# Interface mutations in a nanobody designed against a DUF2442 protein

The target is a bacterial DUF2442 domain-containing protein, and the sequence used here may represent only one of its domains. The binder, a nanobody (VHH), covers a site formed mainly by strands and loops, including a stretch near the target's C-terminus.

Target sequence: MYEIDGILYAGKPADMIKVTGVKTLQNYQLLLTFSTGERKLYDVRHLLDLPVFQPLKDKSTFDNVHLDFDTVTWCNGDIDIAPETLYSDSVAITEVKEA

Starting nanobody: EVQLVESGGGLVQPGGSLRLSCAASGFTISNYDMAWFRQAPGKEREFVAESLSSGSTFYGASVVGRFTMSRDDSKNTVYLQMNSLRAEDTAVYYCAADPADNKYGPFKYWGQGTLVTVSS

In silico complex, binder last:
């Protein structure tokens, strides 16, 4: 169970976080939208040294991203990143409400 | 025959201001997320700003407080007002667009860029 304005929490907020959108950028970054409404940038480049992620060096493979099980996947799910990892390791983009 | 055409780039001194425009044709920006990116010589393309069709606007940390992105749906155009320009803002600036209901993939449309040079 979860509530914010009424101050009633059970479970961790991170366990409820899902990725609802992903745009790929040319520099191996992901522009992510989370179920919280937050938009963040995640840099995939330092994962490319790991064998499981090396197929993403090919830009057409990287751009063929999908959302499965509310997170980011490639190659029919063979490559994925946990939504909690994406959320904790991404850099927030500053939202400015224009007056 | 979708096009994004950037304009307004040029040579400006540090501390100066420029306003970039991106005129869209072939689609209506009201249903699109619009963005600005930049690429300095020898560097990778960098996120600058994004205006969601929902009305939210986001900025990269290096430009927040100095740049303002806006849209004018009646002119089918987005703008980037750049104030307090620094030498490190020198780059080719690109406009990008993606349908607001697109959940994943790259931005669908890109302009050809407009050069901004900040130099004394």

Residues are numbered sequentially along each chain, without an antibody numbering scheme. The nanobody's CDR3 loop lies along target residues Val22 to Leu25, while CDR2 faces target Arg39 and the stretch from Ile93 to Val96. Framework residues Phe37 and Phe47 add hydrophobic contacts.

All structures and effects described here are computational predictions assessed at the interface, and none has been measured. Each candidate is compared with the working design, the best so far, which is initially the starting nanobody.

## CDR2, CDR3 and the target's basic residues

With E50Y in CDR2, predicted affinity falls. Binder Glu50 forms a salt bridge with target Arg39, whereas tyrosine lies against Arg39 and nearby Leu31 without offering a charge. New contacts appear elsewhere, from binder Asn102 to target Lys23 and from binder Tyr104 to target Val22, but they apparently cannot make up for the lost ion pair.

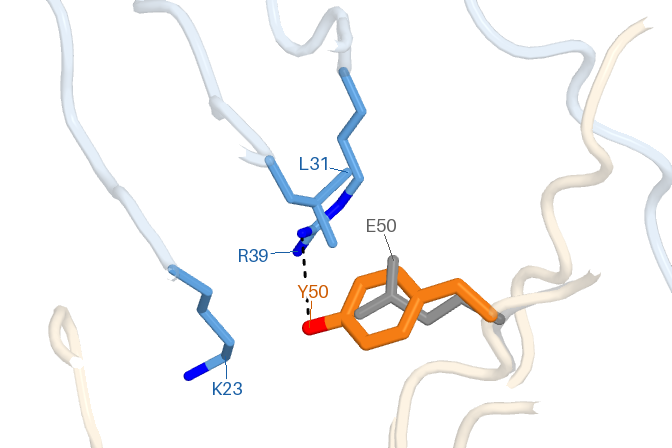
E50Y is shown with target Lys23, Leu31 and Arg39, with the old side chain in gray, the new one in orange and target residues in blue. Dashes in these pictures mark polar contacts in a single prediction; some don't hold up in repeat predictions, and the text doesn't count them.

The F58L candidate is predicted to bind far worse. In CDR2, the Phe58 ring rests against target Arg39, Ile93 and Glu95. Leucine is also hydrophobic but lacks that broad, flat face. The mutant cannot be placed reliably on the target, so the importance of the ring is an inference.

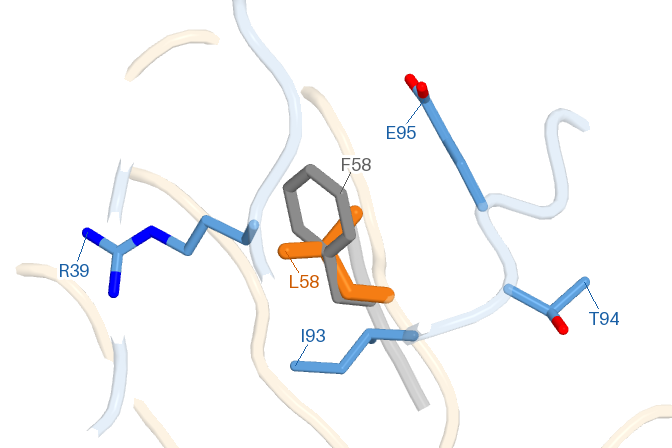
F58L is shown with target Arg39, Ile93, Thr94 and Glu95.

D98E, in CDR3, lowers predicted affinity. Binder Asp98 makes a salt bridge with target Lys23, while glutamate touches the lysine without forming one. The charge is unchanged, which suggests that the extra methylene carries the carboxylate out of position.

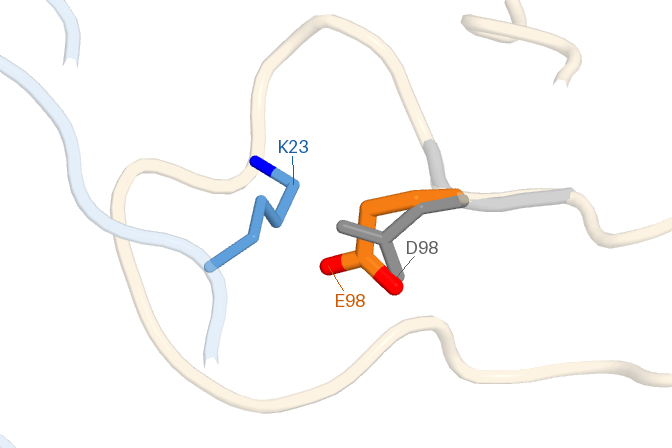
D98E appears beside target Lys23.

Y59S leaves predicted affinity about the same. This CDR2 position keeps its main-chain hydrogen bond to target Thr94, an interaction that needs no particular side chain. The ring's contact with target Val96 disappears, as does the hydrogen bond from binder Ser56 to target Glu95, at little apparent cost.

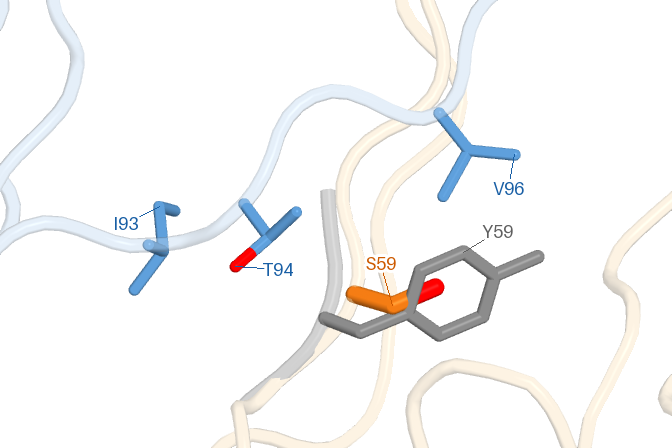
Y59S is drawn with target Ile93, Thr94 and Val96.

Predicted affinity falls sharply with G105D. Gly105 in CDR3 hydrogen bonds through its backbone to the backbones of target Val22 and Thr24. The aspartate candidate yields no dependable model of the complex, but such a close approach plausibly leaves little room for a side chain.

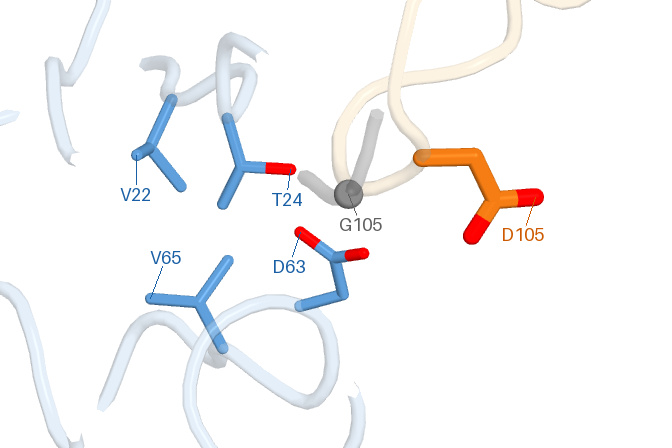
G105D is shown with target Val22, Thr24, Asp63 and Val65.

The CDR2 mutation T57I makes little difference to predicted binding. Binder Thr57 shares a main-chain hydrogen bond with target Val96, whereas isoleucine only grazes Val96 and its neighbour Glu95. The contacts do not explain why this loss is tolerated.

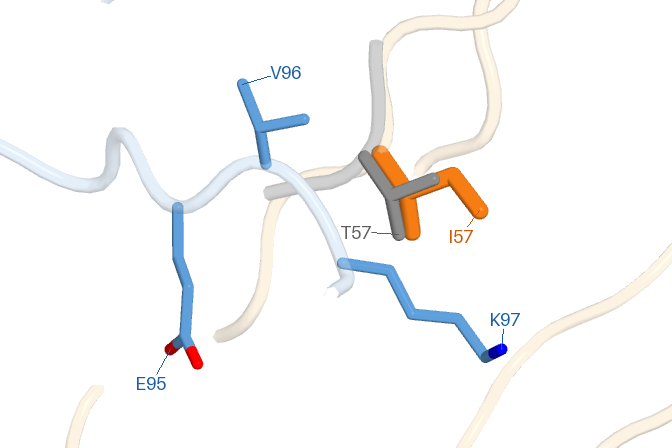
T57I appears with target Glu95, Val96 and Lys97.

## CDR2 around target Arg39

The L52A candidate is predicted to bind worse. Both leucine and alanine make only marginal contact with target Arg39, and binder Asp33 even gains a salt bridge to that arginine. These contacts do not account for the decline, though the longer side chain may help support its neighbours.

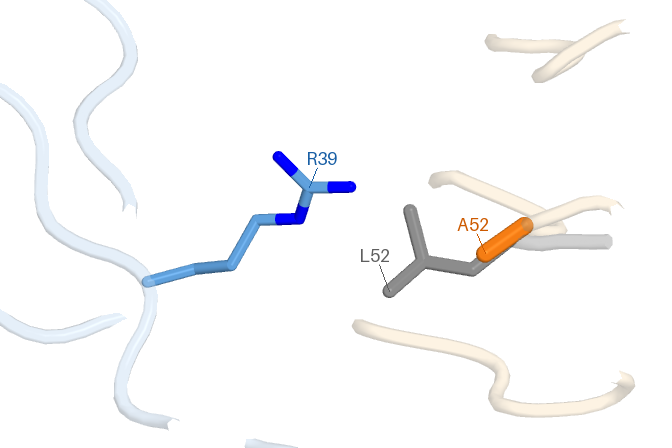
L52A is shown beside target Arg39.

With L52R, predicted affinity is essentially unchanged. The new arginine makes fuller contact with target Arg39, and binder Tyr104 gains contact with target Val22, but like charges now sit close together. Added packing and repulsion may roughly cancel. Taken with the alanine result, this suggests that size matters more than charge at position 52.

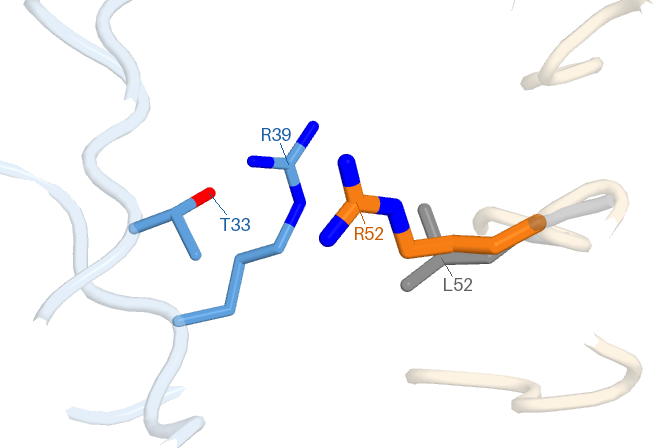
L52R is drawn with target Thr33 and Arg39.

F58T reduces predicted affinity. Threonine still touches target Ile93 and Glu95 but does not reach Arg39, and binder Glu50 also loses its packing against that arginine. The ring may therefore help organise this patch, although it is unclear why threonine is less damaging than leucine.

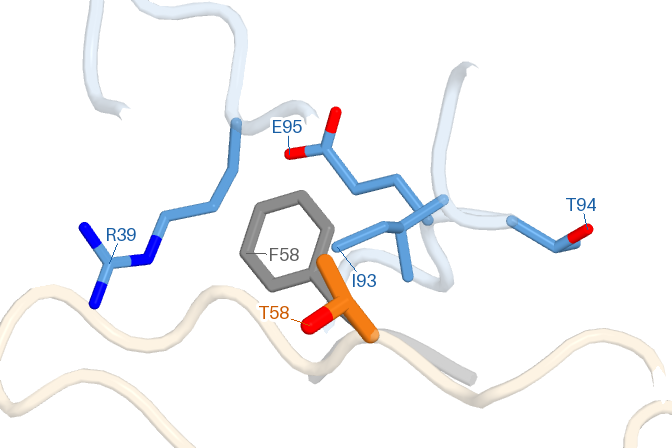
F58T appears with target Arg39, Ile93, Thr94 and Glu95.

E50R brings a large fall in predicted affinity. It replaces the acidic partner of target Arg39 with a positive side chain, and no reliable bound arrangement emerges. Repulsion on top of a lost salt bridge would explain why arginine fares worse than neutral tyrosine.

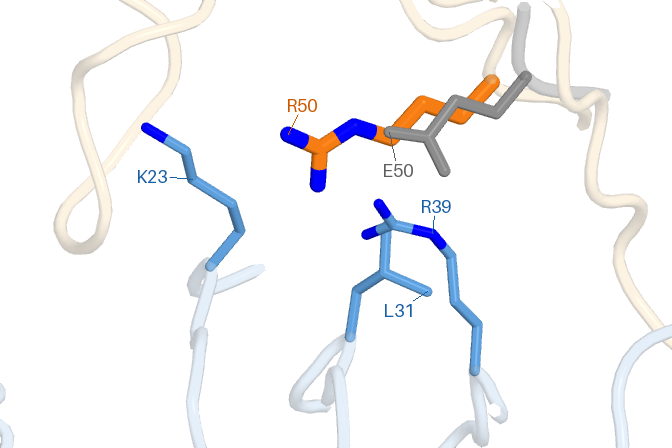
E50R is shown with target Lys23, Leu31 and Arg39.

The Y59N candidate is predicted to bind about as well as the working design. Asparagine retains both the backbone hydrogen bond to target Thr94 and the contact with target Val96. As with serine, the position seems to contribute chiefly through its main chain. None of the neutral mutations is kept, so the working design is still the starting nanobody.

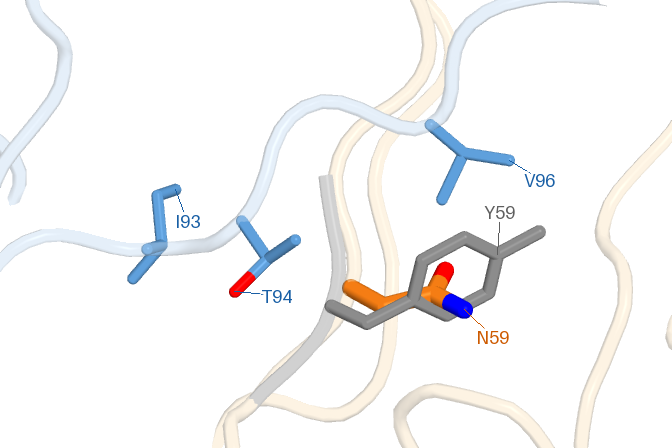
Y59N is drawn with target Ile93, Thr94 and Val96.

## CDR3 along the target strand

Predicted affinity falls with G105I. The glycine's backbone bonds to target Val22 and Thr24 are lost, and isoleucine only brushes target Lys23 and Thr24. Binder Tyr104 also loses contact with target Val65, and a new hydrogen bond from binder Asn102 to target Lys23 does not compensate. Isoleucine is uncharged, so bulk alone seems enough to disturb the pairing.

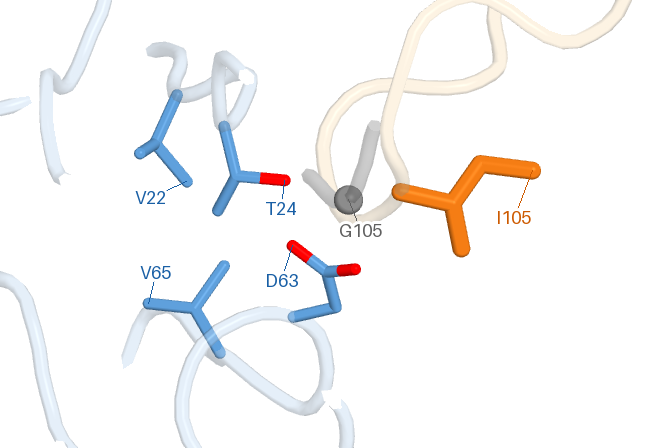
G105I appears with target Val22, Thr24, Asp63 and Val65.

With Y104M, predicted affinity rises. Binder Tyr104 lies against target Val65, His66 and Leu67; methionine keeps the latter two and exchanges Val65 for Val22. Backbone hydrogen bonds to target Lys23 also appear at binder Met104, Gly105 and Pro106. The slimmer, flexible side chain may let the loop settle closer to the strand while preserving hydrophobic contact. This candidate becomes the working design.

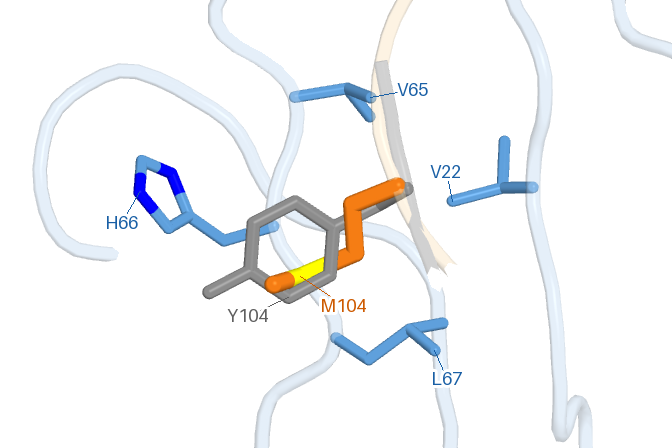
Y104M is shown with target Val22, Val65, His66 and Leu67.

G105D, now made on the Y104M background, is predicted to bind far worse. Aspartate loses the glycine's hydrogen bonds and scarcely reaches target Val22 and Lys23, while binder Met104 loses its own contacts with both. Further away, binder Arg45 loses a hydrogen bond to target Asn27. Binder Asp33 gains a salt bridge to target Lys23, but this seems a poor substitute for a closely seated loop.

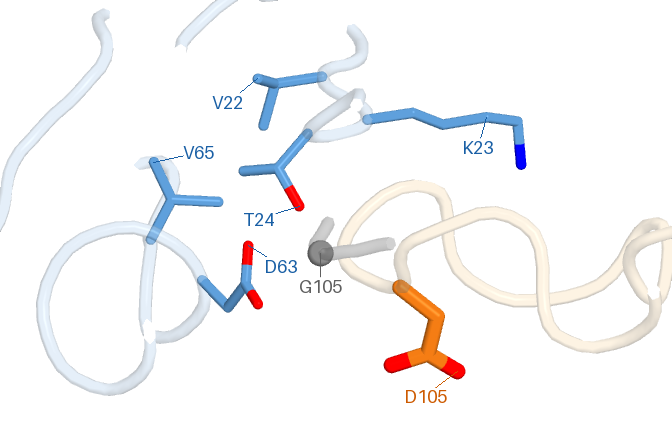
G105D is drawn with target Val22, Lys23, Thr24, Asp63 and Val65.

## Packing surfaces of CDR2 and CDR3

F58I causes a steep drop in predicted affinity. In the working design, binder Phe58 spans target Arg39, Ile93, Thr94 and Glu95. With isoleucine the modelled complex is too uncertain to interpret, as it is with leucine. A branched aliphatic group apparently cannot stand in for the ring.

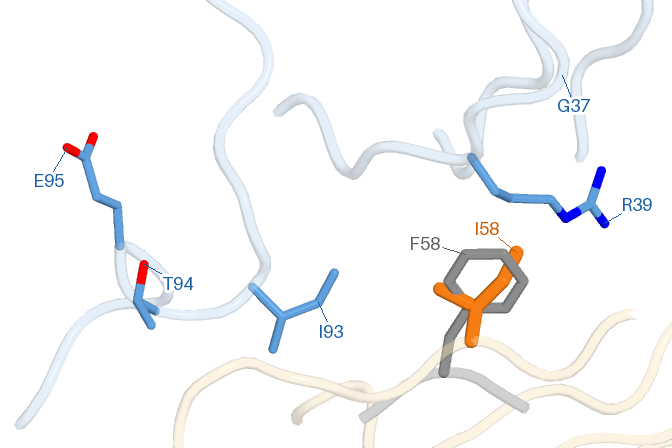
F58I appears with target Gly37, Arg39, Ile93, Thr94 and Glu95.

The F58W candidate is predicted to bind better. Tryptophan meets the same target residues as phenylalanine, namely Arg39, Ile93, Thr94 and Glu95, so no new partner explains the gain. Its larger ring may cover them more fully, and aromatic faces generally pair well with arginine. F58W joins Y104M in the working design.

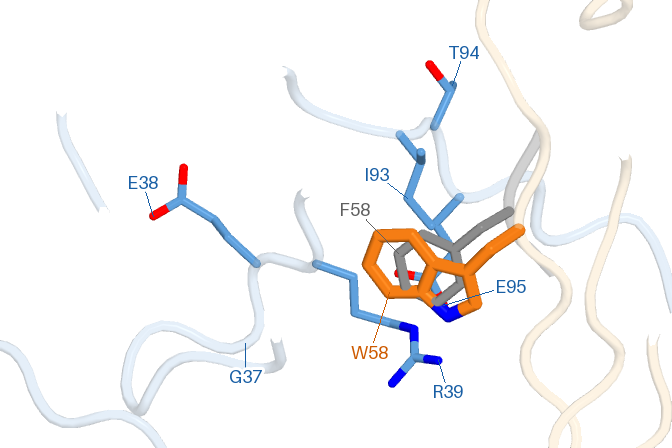
F58W is shown with target Gly37, Glu38, Arg39, Ile93, Thr94 and Glu95.

With G105L, predicted affinity falls sharply. Leucine keeps a backbone hydrogen bond to target Lys23 but loses those to target Val22 and Thr24. The disruption spreads along the loop: binder Lys103 and Met104 lose their contacts with target Val22, and binder Pro106 loses its bond to target Lys23. Both charged and hydrophobic replacements thus point to a need for glycine's small size or backbone freedom.

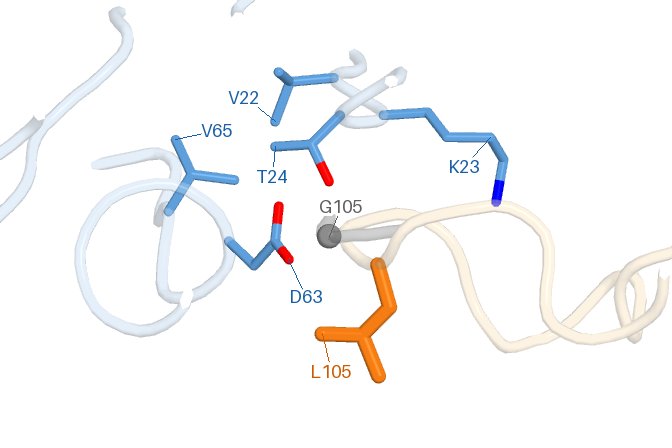
G105L is drawn with target Val22, Lys23, Thr24, Asp63 and Val65.

F107Q weakens predicted binding. The Phe107 ring in CDR3 sits against target Lys23, Leu25 and Leu31, whereas glutamine makes only glancing contact with the stretch from Lys23 to Leu25. Binder Gly105 and Pro106 lose their bonds to target Lys23, although binder Trp58 gains contact with target Glu38. A polar amide probably suits this leucine-lined patch poorly, and the mutation is not kept.

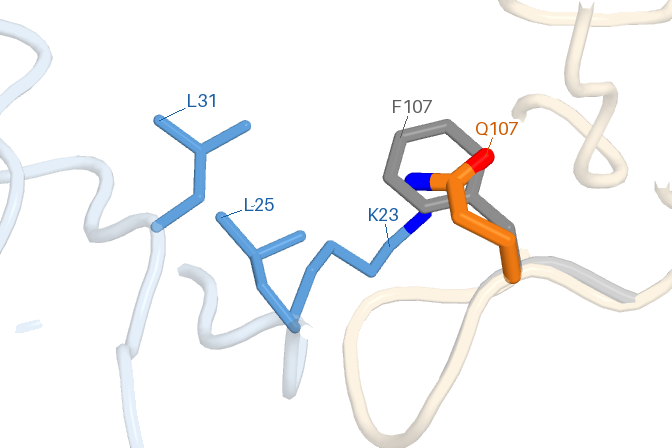
F107Q appears with target Lys23, Leu25 and Leu31.

## The interface as a whole

The best design overall is F58W/Y104M. It is predicted to bind far better than the starting nanobody, and its interface is modelled with confidence.

Final sequence: EVQLVESGGGLVQPGGSLRLSCAASGFTISNYDMAWFRQAPGKEREFVAESLSSGSTWYGASVVGRFTMSRDDSKNTVYLQMNSLRAEDTAVYYCAADPADNKMGPFKYWGQGTLVTVSS

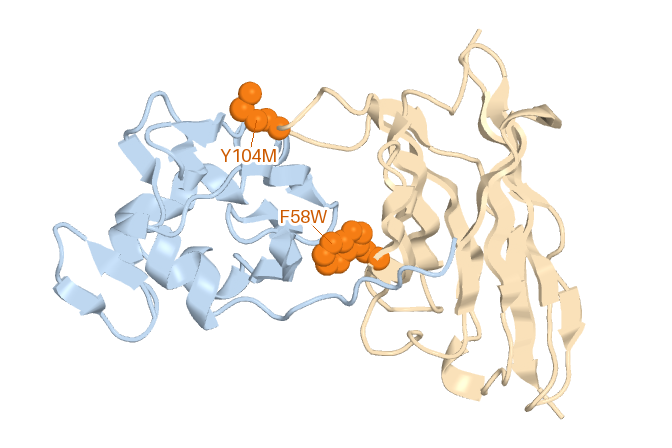
The whole final complex is shown with the target in pale blue, the binder in pale orange and the F58W/Y104M side chains as orange spheres.

The predictions favor a CDR3 that lies close along the target strand from Val22 to Thr24. On the binder, this means glycine at 105 for backbone pairing, methionine in preference to tyrosine at 104, and a hydrophobic ring at 107 over target Leu25 and Leu31. In CDR2 they favor a large aromatic residue at 58, with tryptophan the best of those tried, bridging target Arg39 and the C-terminal stretch. Each of the two central basic residues is best met by a well-placed acid: binder Glu50 for target Arg39, and binder Asp98 for target Lys23.

Binder positions 57 and 59 tolerate the mutations tried, and position 52 accepts leucine or arginine but fares worse with alanine. The changes predicted to cost affinity most, and so the first to avoid, are adding a side chain at 105, putting an aliphatic residue in place of the ring at 58, and reversing the charge at 50.